The target was a gp6-like head-tail connector protein from a phage, recorded under unclassified Muribaculaceae. Its site was mostly helical, with hydrophobic residues such as L60, L63, V64, Y85 and L86 bordered by polar and charged ones, including R6, Q10, D57 and R76.

Target sequence: MTDLERLRQQCRIDFEDPATDSLLLSLQRQGEAFVLSRVNRTREELVEIGGGEWPEDLRLAVLVFVADHYANPEGRERPNLTLEYLVRPYQRLTV

The starting design was a helical minibinder of 81 residues: MEKLLKTLKRLIDHLKEQGEEGAEDTLQAIRFLLSFIKDEAEDNPDVQYYIDKFFDMYDTGNYTFEEILDVLDKIVDELEN

The binder's first helix ran past target E56, D57 and the stretch from T82 to L86, while its second lay across target L60 and L63 and reached R6 and Q10. All structures and effects on binding here were computed predictions, and none was measured. Each trial was built on the reference, meaning the best design up to that point, and compared with it.

Trial 1 swapped in R10→Y, L11→M and D39→Y, and the binder ended up weaker in the prediction. In the first helix, Y10 still lay against target Y85 but lost the arginine's salt bridge to target D57, while M11 kept the contact with target L86. In the second, Y39 only grazed target M1 and R6, where the aspartate had made a backbone hydrogen bond and a salt bridge. The lost charge pairs were a plausible cause, though the mutations could not be separated.

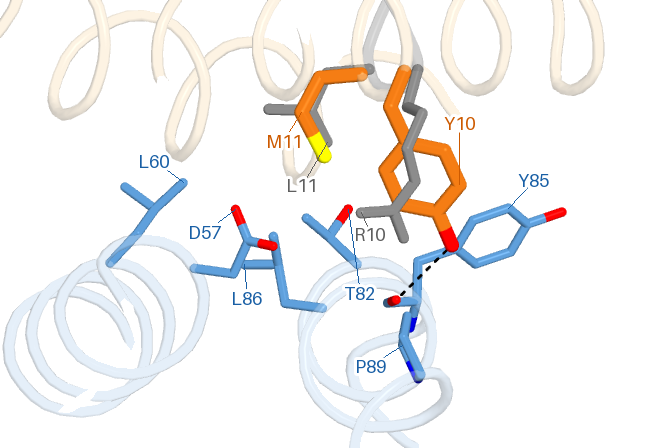
R10→Y and L11→M near target D57, Y85 and L86, with old side chains gray, new ones orange and target residues blue. The close-ups each come from a single predicted structure, whose polar contacts are dashed; a bond that most other predictions lack is treated as absent in the text.

With E21→G in trial 2, the predicted grip on the target held about steady. This loop position made no lasting contact as either residue, so removing its side chain took nothing from the interface.

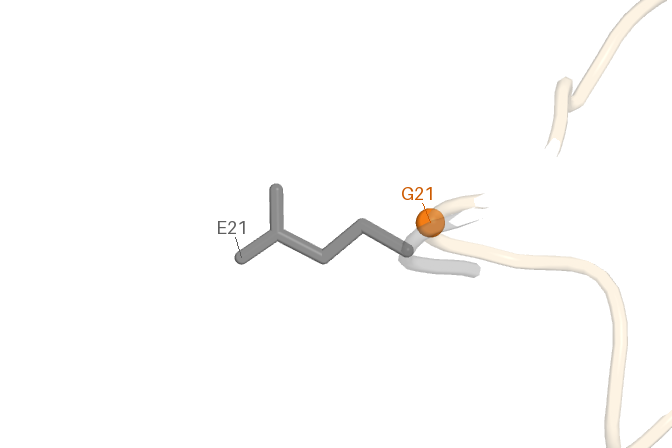
E21→G, with no target residue close enough to draw.

In trial 3, the F36→Q variant was predicted to bind much like the reference. Binder F36, in the second helix, had rested against target R6, R59 and L63, and glutamine kept only R6. The ring's extra packing apparently contributed little in this setting.

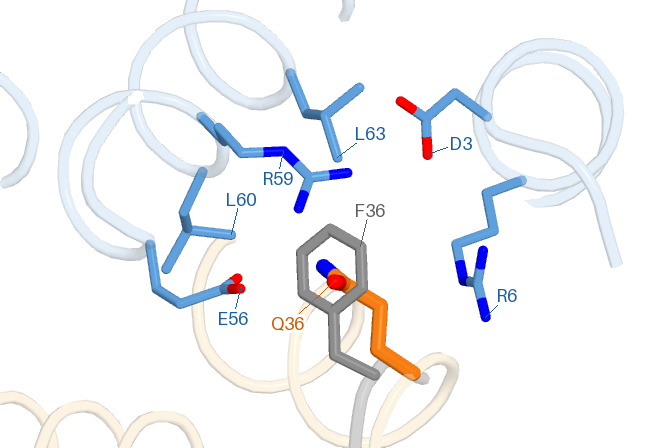
F36→Q beside target R6, R59, L60 and L63.

Introducing E24→A in trial 4 left the computed affinity about where it was. Although it belonged to the binder's second helix, neither glutamate nor alanine engaged the target there.

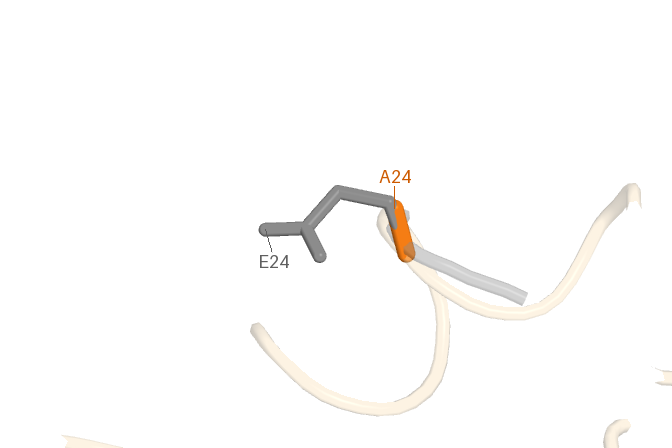
E24→A, with no target residue within drawing range.

For R31→K, F32→Q and L33→I in trial 5, the prediction was a steep decline, and the binder could no longer be placed reliably. In the reference, binder R31 touched target Q10 and L33 touched target L60. Between them, F32 sat among target R6, L7, Q10, L60, L63, V64 and A67. Putting a polar amide into that largely hydrophobic pocket was the likeliest problem, although its neighbors had changed too.

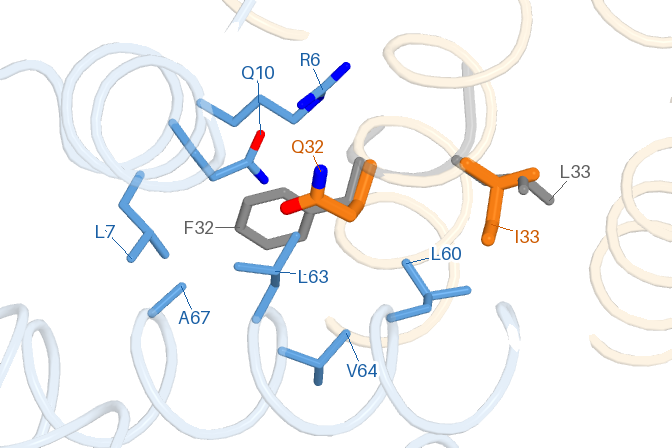
F32→Q and L33→I laid onto the earlier pose, with target L7, Q10, L60, L63 and V64.

As a result of A29→Y, F32→W and D39→Q in trial 6, much of the predicted affinity was lost, and no trustworthy complex emerged. Binder A29 had sat just within reach of target L60, V64, T82 and L86, probably leaving little room for tyrosine. Tryptophan added bulk in the neighboring pocket, and glutamine removed the charge that paired with target R6. Crowding was a reasonable inference, but no single mutation could be blamed.

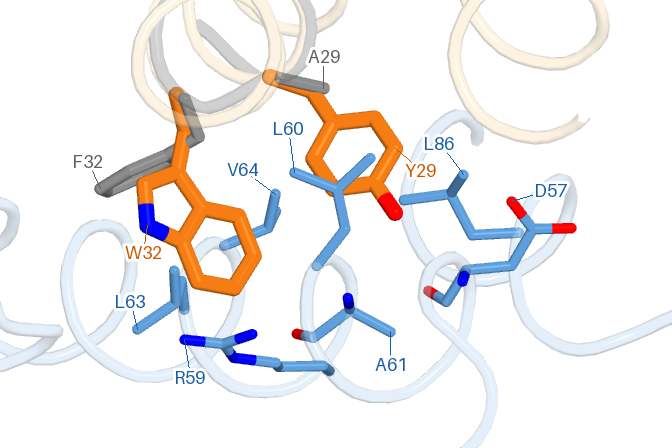
F32→W and A29→Y laid onto the earlier pose, with target L60, L63, V64 and L86.

Swapping in L11→E, H14→G and F36→M in trial 7 gave a weaker predicted binder. E11 lay against target Y85 instead of L86, G14 gave up the histidine's packing on target T82 and Y85, and binder R10 lost its hydrogen bond to the Y85 backbone. M36 touched only target R6, just as the tolerated glutamine had. That pointed toward the first helix, which had lost packing and acquired a glycine, a poor helix former.

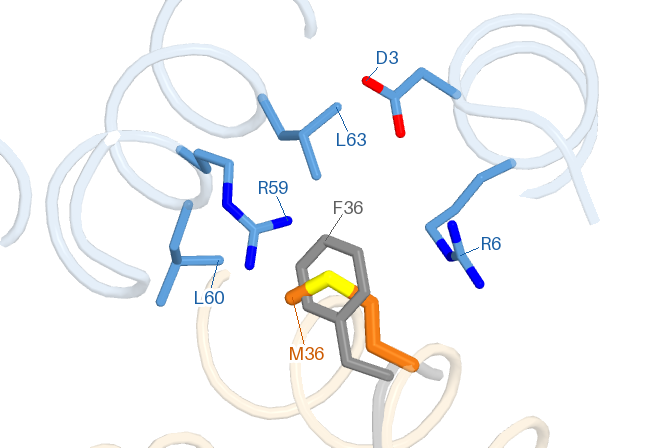
F36→M beside target R6, R59, L60 and L63.

With L4→A present in trial 8, the modelled hold on the target stayed much the same. The leucine, near the start of the first helix, had packed against target E56, and the alanine variant reached that residue through a backbone hydrogen bond. A large side chain seemed unnecessary here.

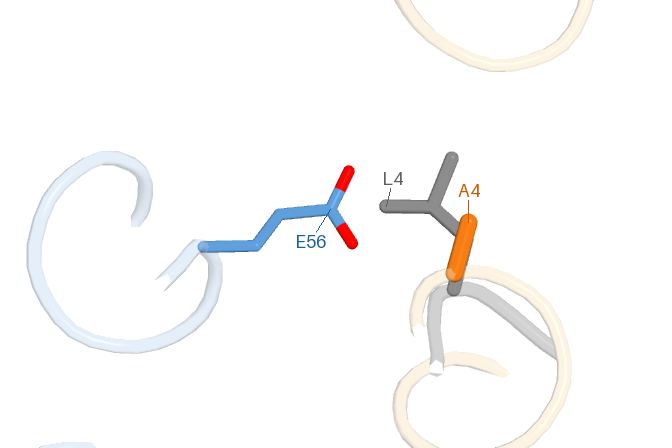
L4→A next to target E56.

According to the prediction for trial 9, the Q28→V variant bound far better than the reference. Position 28, in the second helix, went from a backbone hydrogen bond with target Q10 to packing against it. Binder Y58, in the third helix, gained a hydrogen bond to Q10 and binder F36 reached target L60, while binder R31 lost touch with Q10. A compact nonpolar side chain probably let the surrounding surfaces settle together better. This design became the reference, and V28 was carried forward.

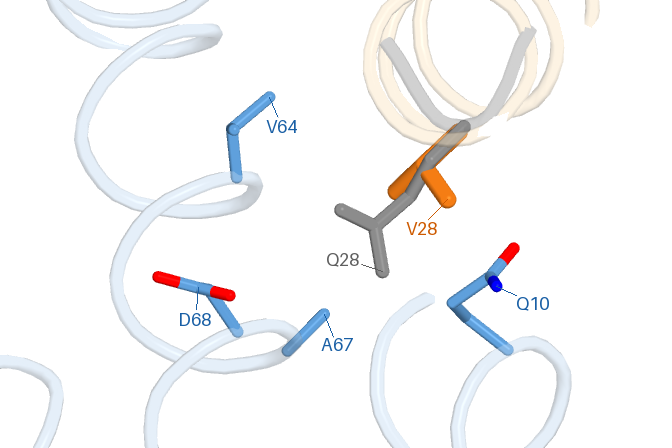
Q28→V with target Q10, V64, A67 and D68.

Introducing L4→H, D25→Q and T26→Y in trial 10 lowered the predicted affinity. H4 added a hydrogen bond to target E56. In the second helix, Q25 bonded to the backbone of target L81 and T82 and relieved a like-charge approach to target D68, but gave up the salt bridge with target R76. Y26 merely packed on T82, where threonine had hydrogen-bonded, and binder H14 lost contact with T82. The new bonds apparently did not repay the losses around this patch.

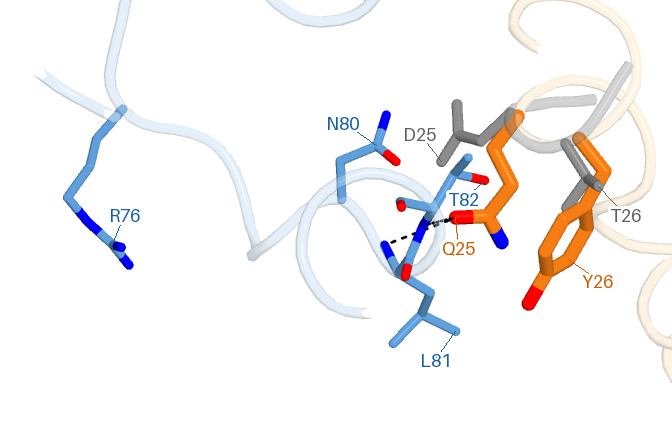
D25→Q and T26→Y near target R76, N80, L81 and T82.

Trial 11 combined L4→I, R10→E and E40→A, and predicted binding fell far below the reference, with no dependable placement of the binder. Isoleucine was a mild change beside target E56, and A40 removed an acid that had sat close to that same glutamate. E10, however, put a negative charge where binder R10 had paired with target D57. Repulsion was the natural suspect, although the reversal was not tested alone.

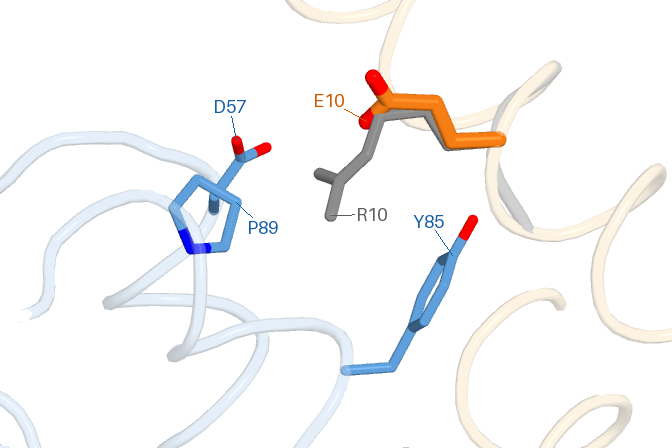
R10→E laid onto the earlier pose, with target D57, Y85 and P89.

As a result of F32→Y in trial 12, computed affinity dropped sharply. The ring still met target Q10, L60, L63, V64 and A67 but lost R6 and L7. Binder V28, S35 and H14 also lost packing, and a new salt bridge from binder D59 to target R12 did not compensate. Since only a hydroxyl had been added, the pocket seemed intolerant of extra polarity, extra length or both.

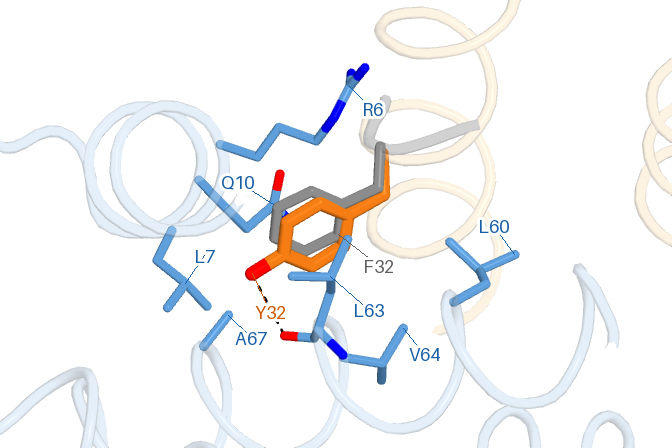
F32→Y among target R6, L7, Q10, L60, L63, V64 and A67.

Trial 13 swapped in R10→K, L33→N and S35→Q, and the binder was expected to bind about as well as the reference. K10 preserved the salt bridge to target D57 and the packing on target Y85, and N33 still touched target L60. Q35 exchanged a hydrogen bond to target R6 for one to target Q9. Binder F36 lost target L60 and binder D39 lost its bond to target M1, but enough of the original chemistry apparently survived.

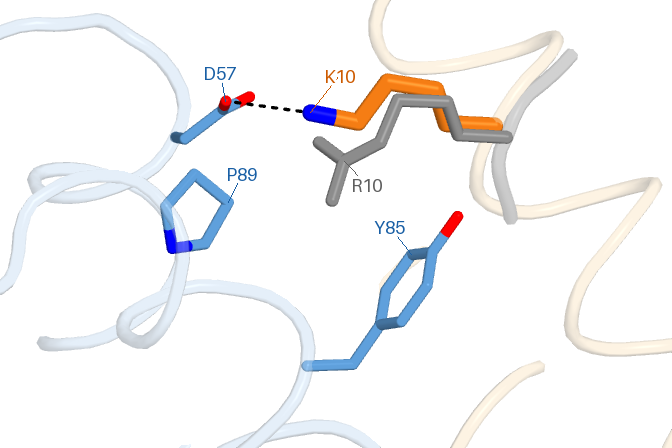
R10→K with target D57, Y85 and P89.

With H14→F, E17→A and T26→D together in trial 14, the predicted hold on the target tightened. F14 kept the histidine's contacts with target T82 and Y85 and extended to target L81. D26 preserved the hydrogen bonds to T82, position 17 made no steady contact before or after, and binder R10 lost a backbone hydrogen bond to Y85. Broader hydrophobic packing by F14 was an attractive explanation, but the credit belonged to the set. All three mutations were carried into the new reference.

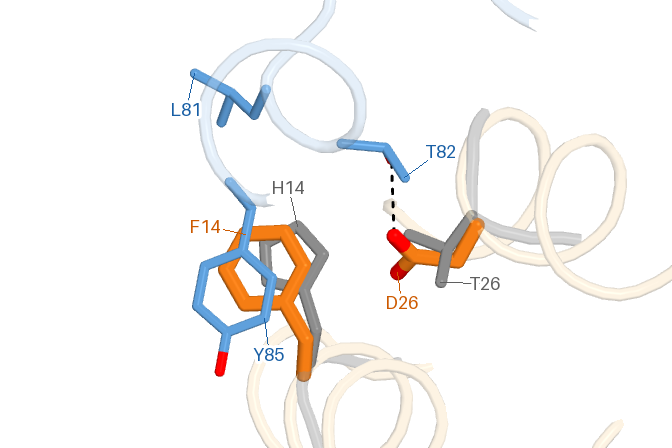
H14→F and T26→D beside target L81, T82 and Y85.

In trial 15, the F32→L variant was predicted to bind roughly as the reference did. Leucine kept target R6, Q10, L63 and V64 but fell short of L7, L60 and A67, and binder F36 also slipped off L60. Set beside the tyrosine result, this suggested that the pocket needed a nonpolar occupant that fitted, and not necessarily an aromatic one.

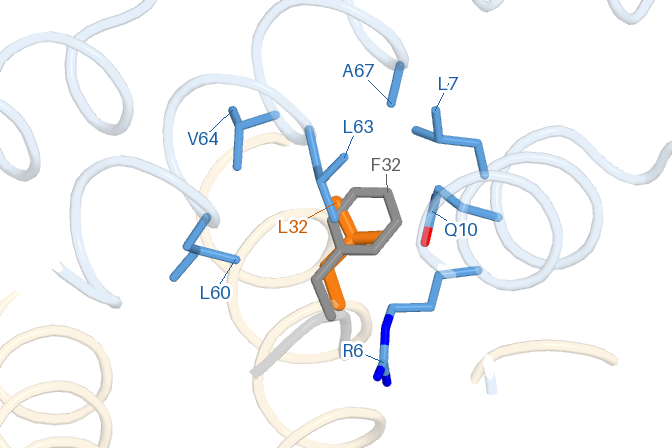
F32→L among target R6, L7, Q10, L60, L63, V64 and A67.

Introducing L11→I, F14→A and F36→Y in trial 16 reduced the modelled affinity. I11 lost target L86 and only brushed L60 and Y85, while A14 retained target Y85 but not L81 or T82. Y36 gained a hydrogen bond to target D3 and lost R59 and L60, and binder L33 left L60 too. As in trial 7, thinner packing from the first helix may have been responsible, but positions 11, 14 and 36 had again changed together.

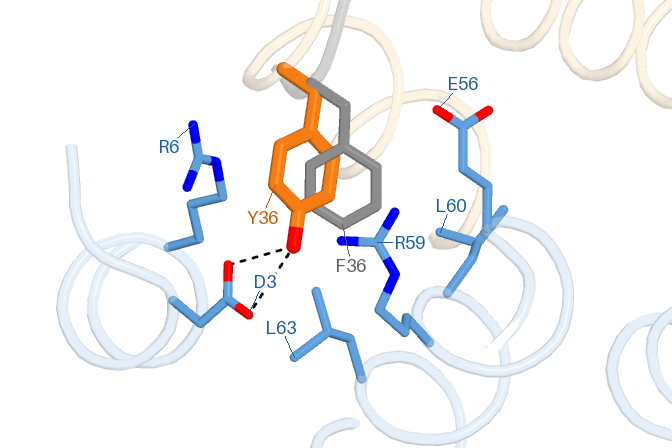
F36→Y with target D3, R6, R59, L60 and L63.

For E20→P in trial 17, the prediction showed no real departure from the reference. Neither residue made steady contact with the target, and the binder's loop seemed able to accommodate proline's restricted backbone.

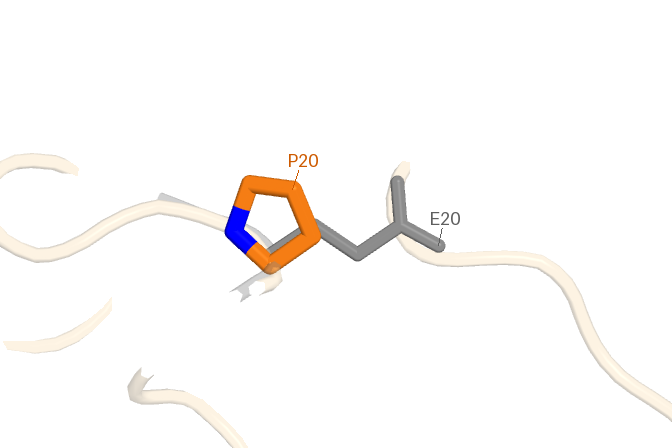
E20→P, with no target residue near enough to show.

As a result of L4→I in trial 18, predicted affinity was neither clearly gained nor lost. Isoleucine only grazed target E56, and binder F36 lost its contact with target L60. This agreed with the tolerance for alanine at position 4 and made R10→E look more suspect in trial 11.

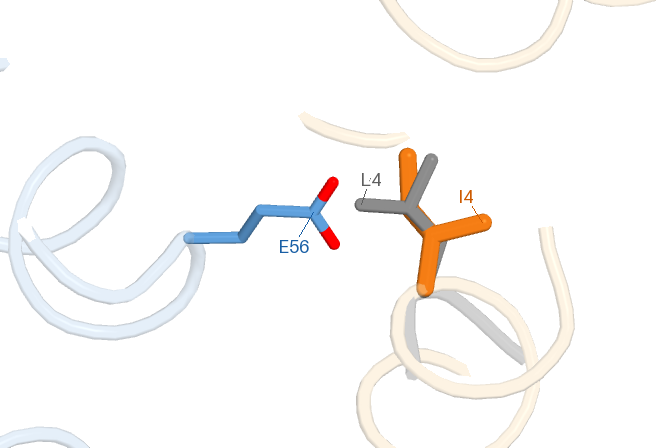
L4→I next to target E56.

Swapping in K6→R, E24→A and F32→L in trial 19 left the binder on a par with the reference in the prediction. Binder positions 6 and 24 made no lasting target contact before or after. L32 again packed on target R6, Q10, L63 and V64, repeating the pattern of trial 15.

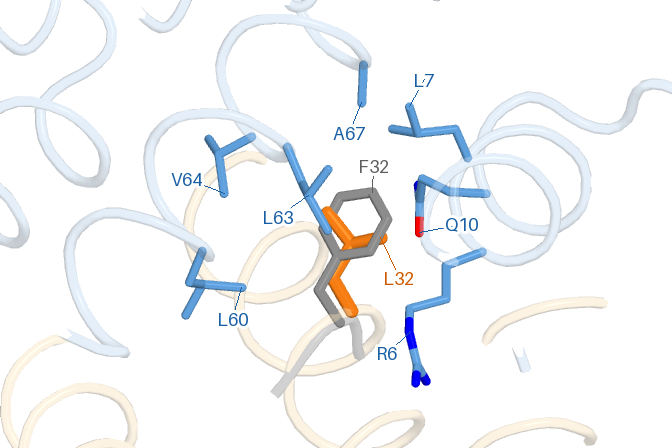
F32→L with target R6, Q10, L63, V64 and neighboring residues.

The best design overall was the one from trial 14, carrying H14→F, E17→A, T26→D and Q28→V. It was predicted to bind far better than the starting design, with a confidently modelled interface.

Final sequence: MEKLLKTLKRLIDFLKAQGEEGAEDDLVAIRFLLSFIKDEAEDNPDVQYYIDKFFDMYDTGNYTFEEILDVLDKIVDELEN

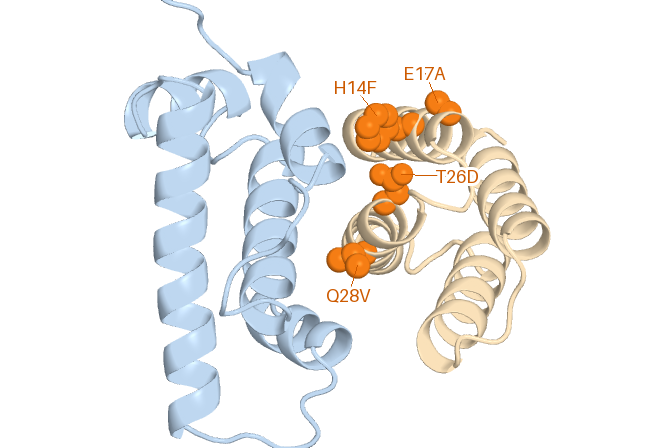
The final complex, with the target pale blue, the binder pale orange and side chains that differ from the start as orange spheres.

For this target, the predictions favored a nonpolar side chain at binder position 32, phenylalanine or leucine, in the pocket around target L63 and V64. Tyrosine there was costly on its own, and glutamine and tryptophan appeared only in combinations that fared very poorly. Valine at binder position 28, against target Q10, gave the clearest gain. Binder position 29 was probably best kept small.

Along the first helix, the predictions favored keeping binder L11 against target L86 and a ring at position 14 against target T82 and Y85, with phenylalanine also reaching L81. Binder position 10 appeared to suit arginine or lysine rather than an acid, although its salt bridge to target D57 was not evident in the final model. Around the rim, the favored design kept binder D25 paired with target R76, binder D39 paired with target R6, and a small hydrogen-bonding residue at position 26 facing target T82. These preferences rested on grouped mutations and were less certain.

Binder positions 4, 6, 20, 21 and 24 tolerated change without gain, and position 36 accepted glutamine. What the predictions chiefly argued against was polarity or excess bulk in the central pocket and, more tentatively, stripping the first helix of its packing or breaking the surrounding charge pairs.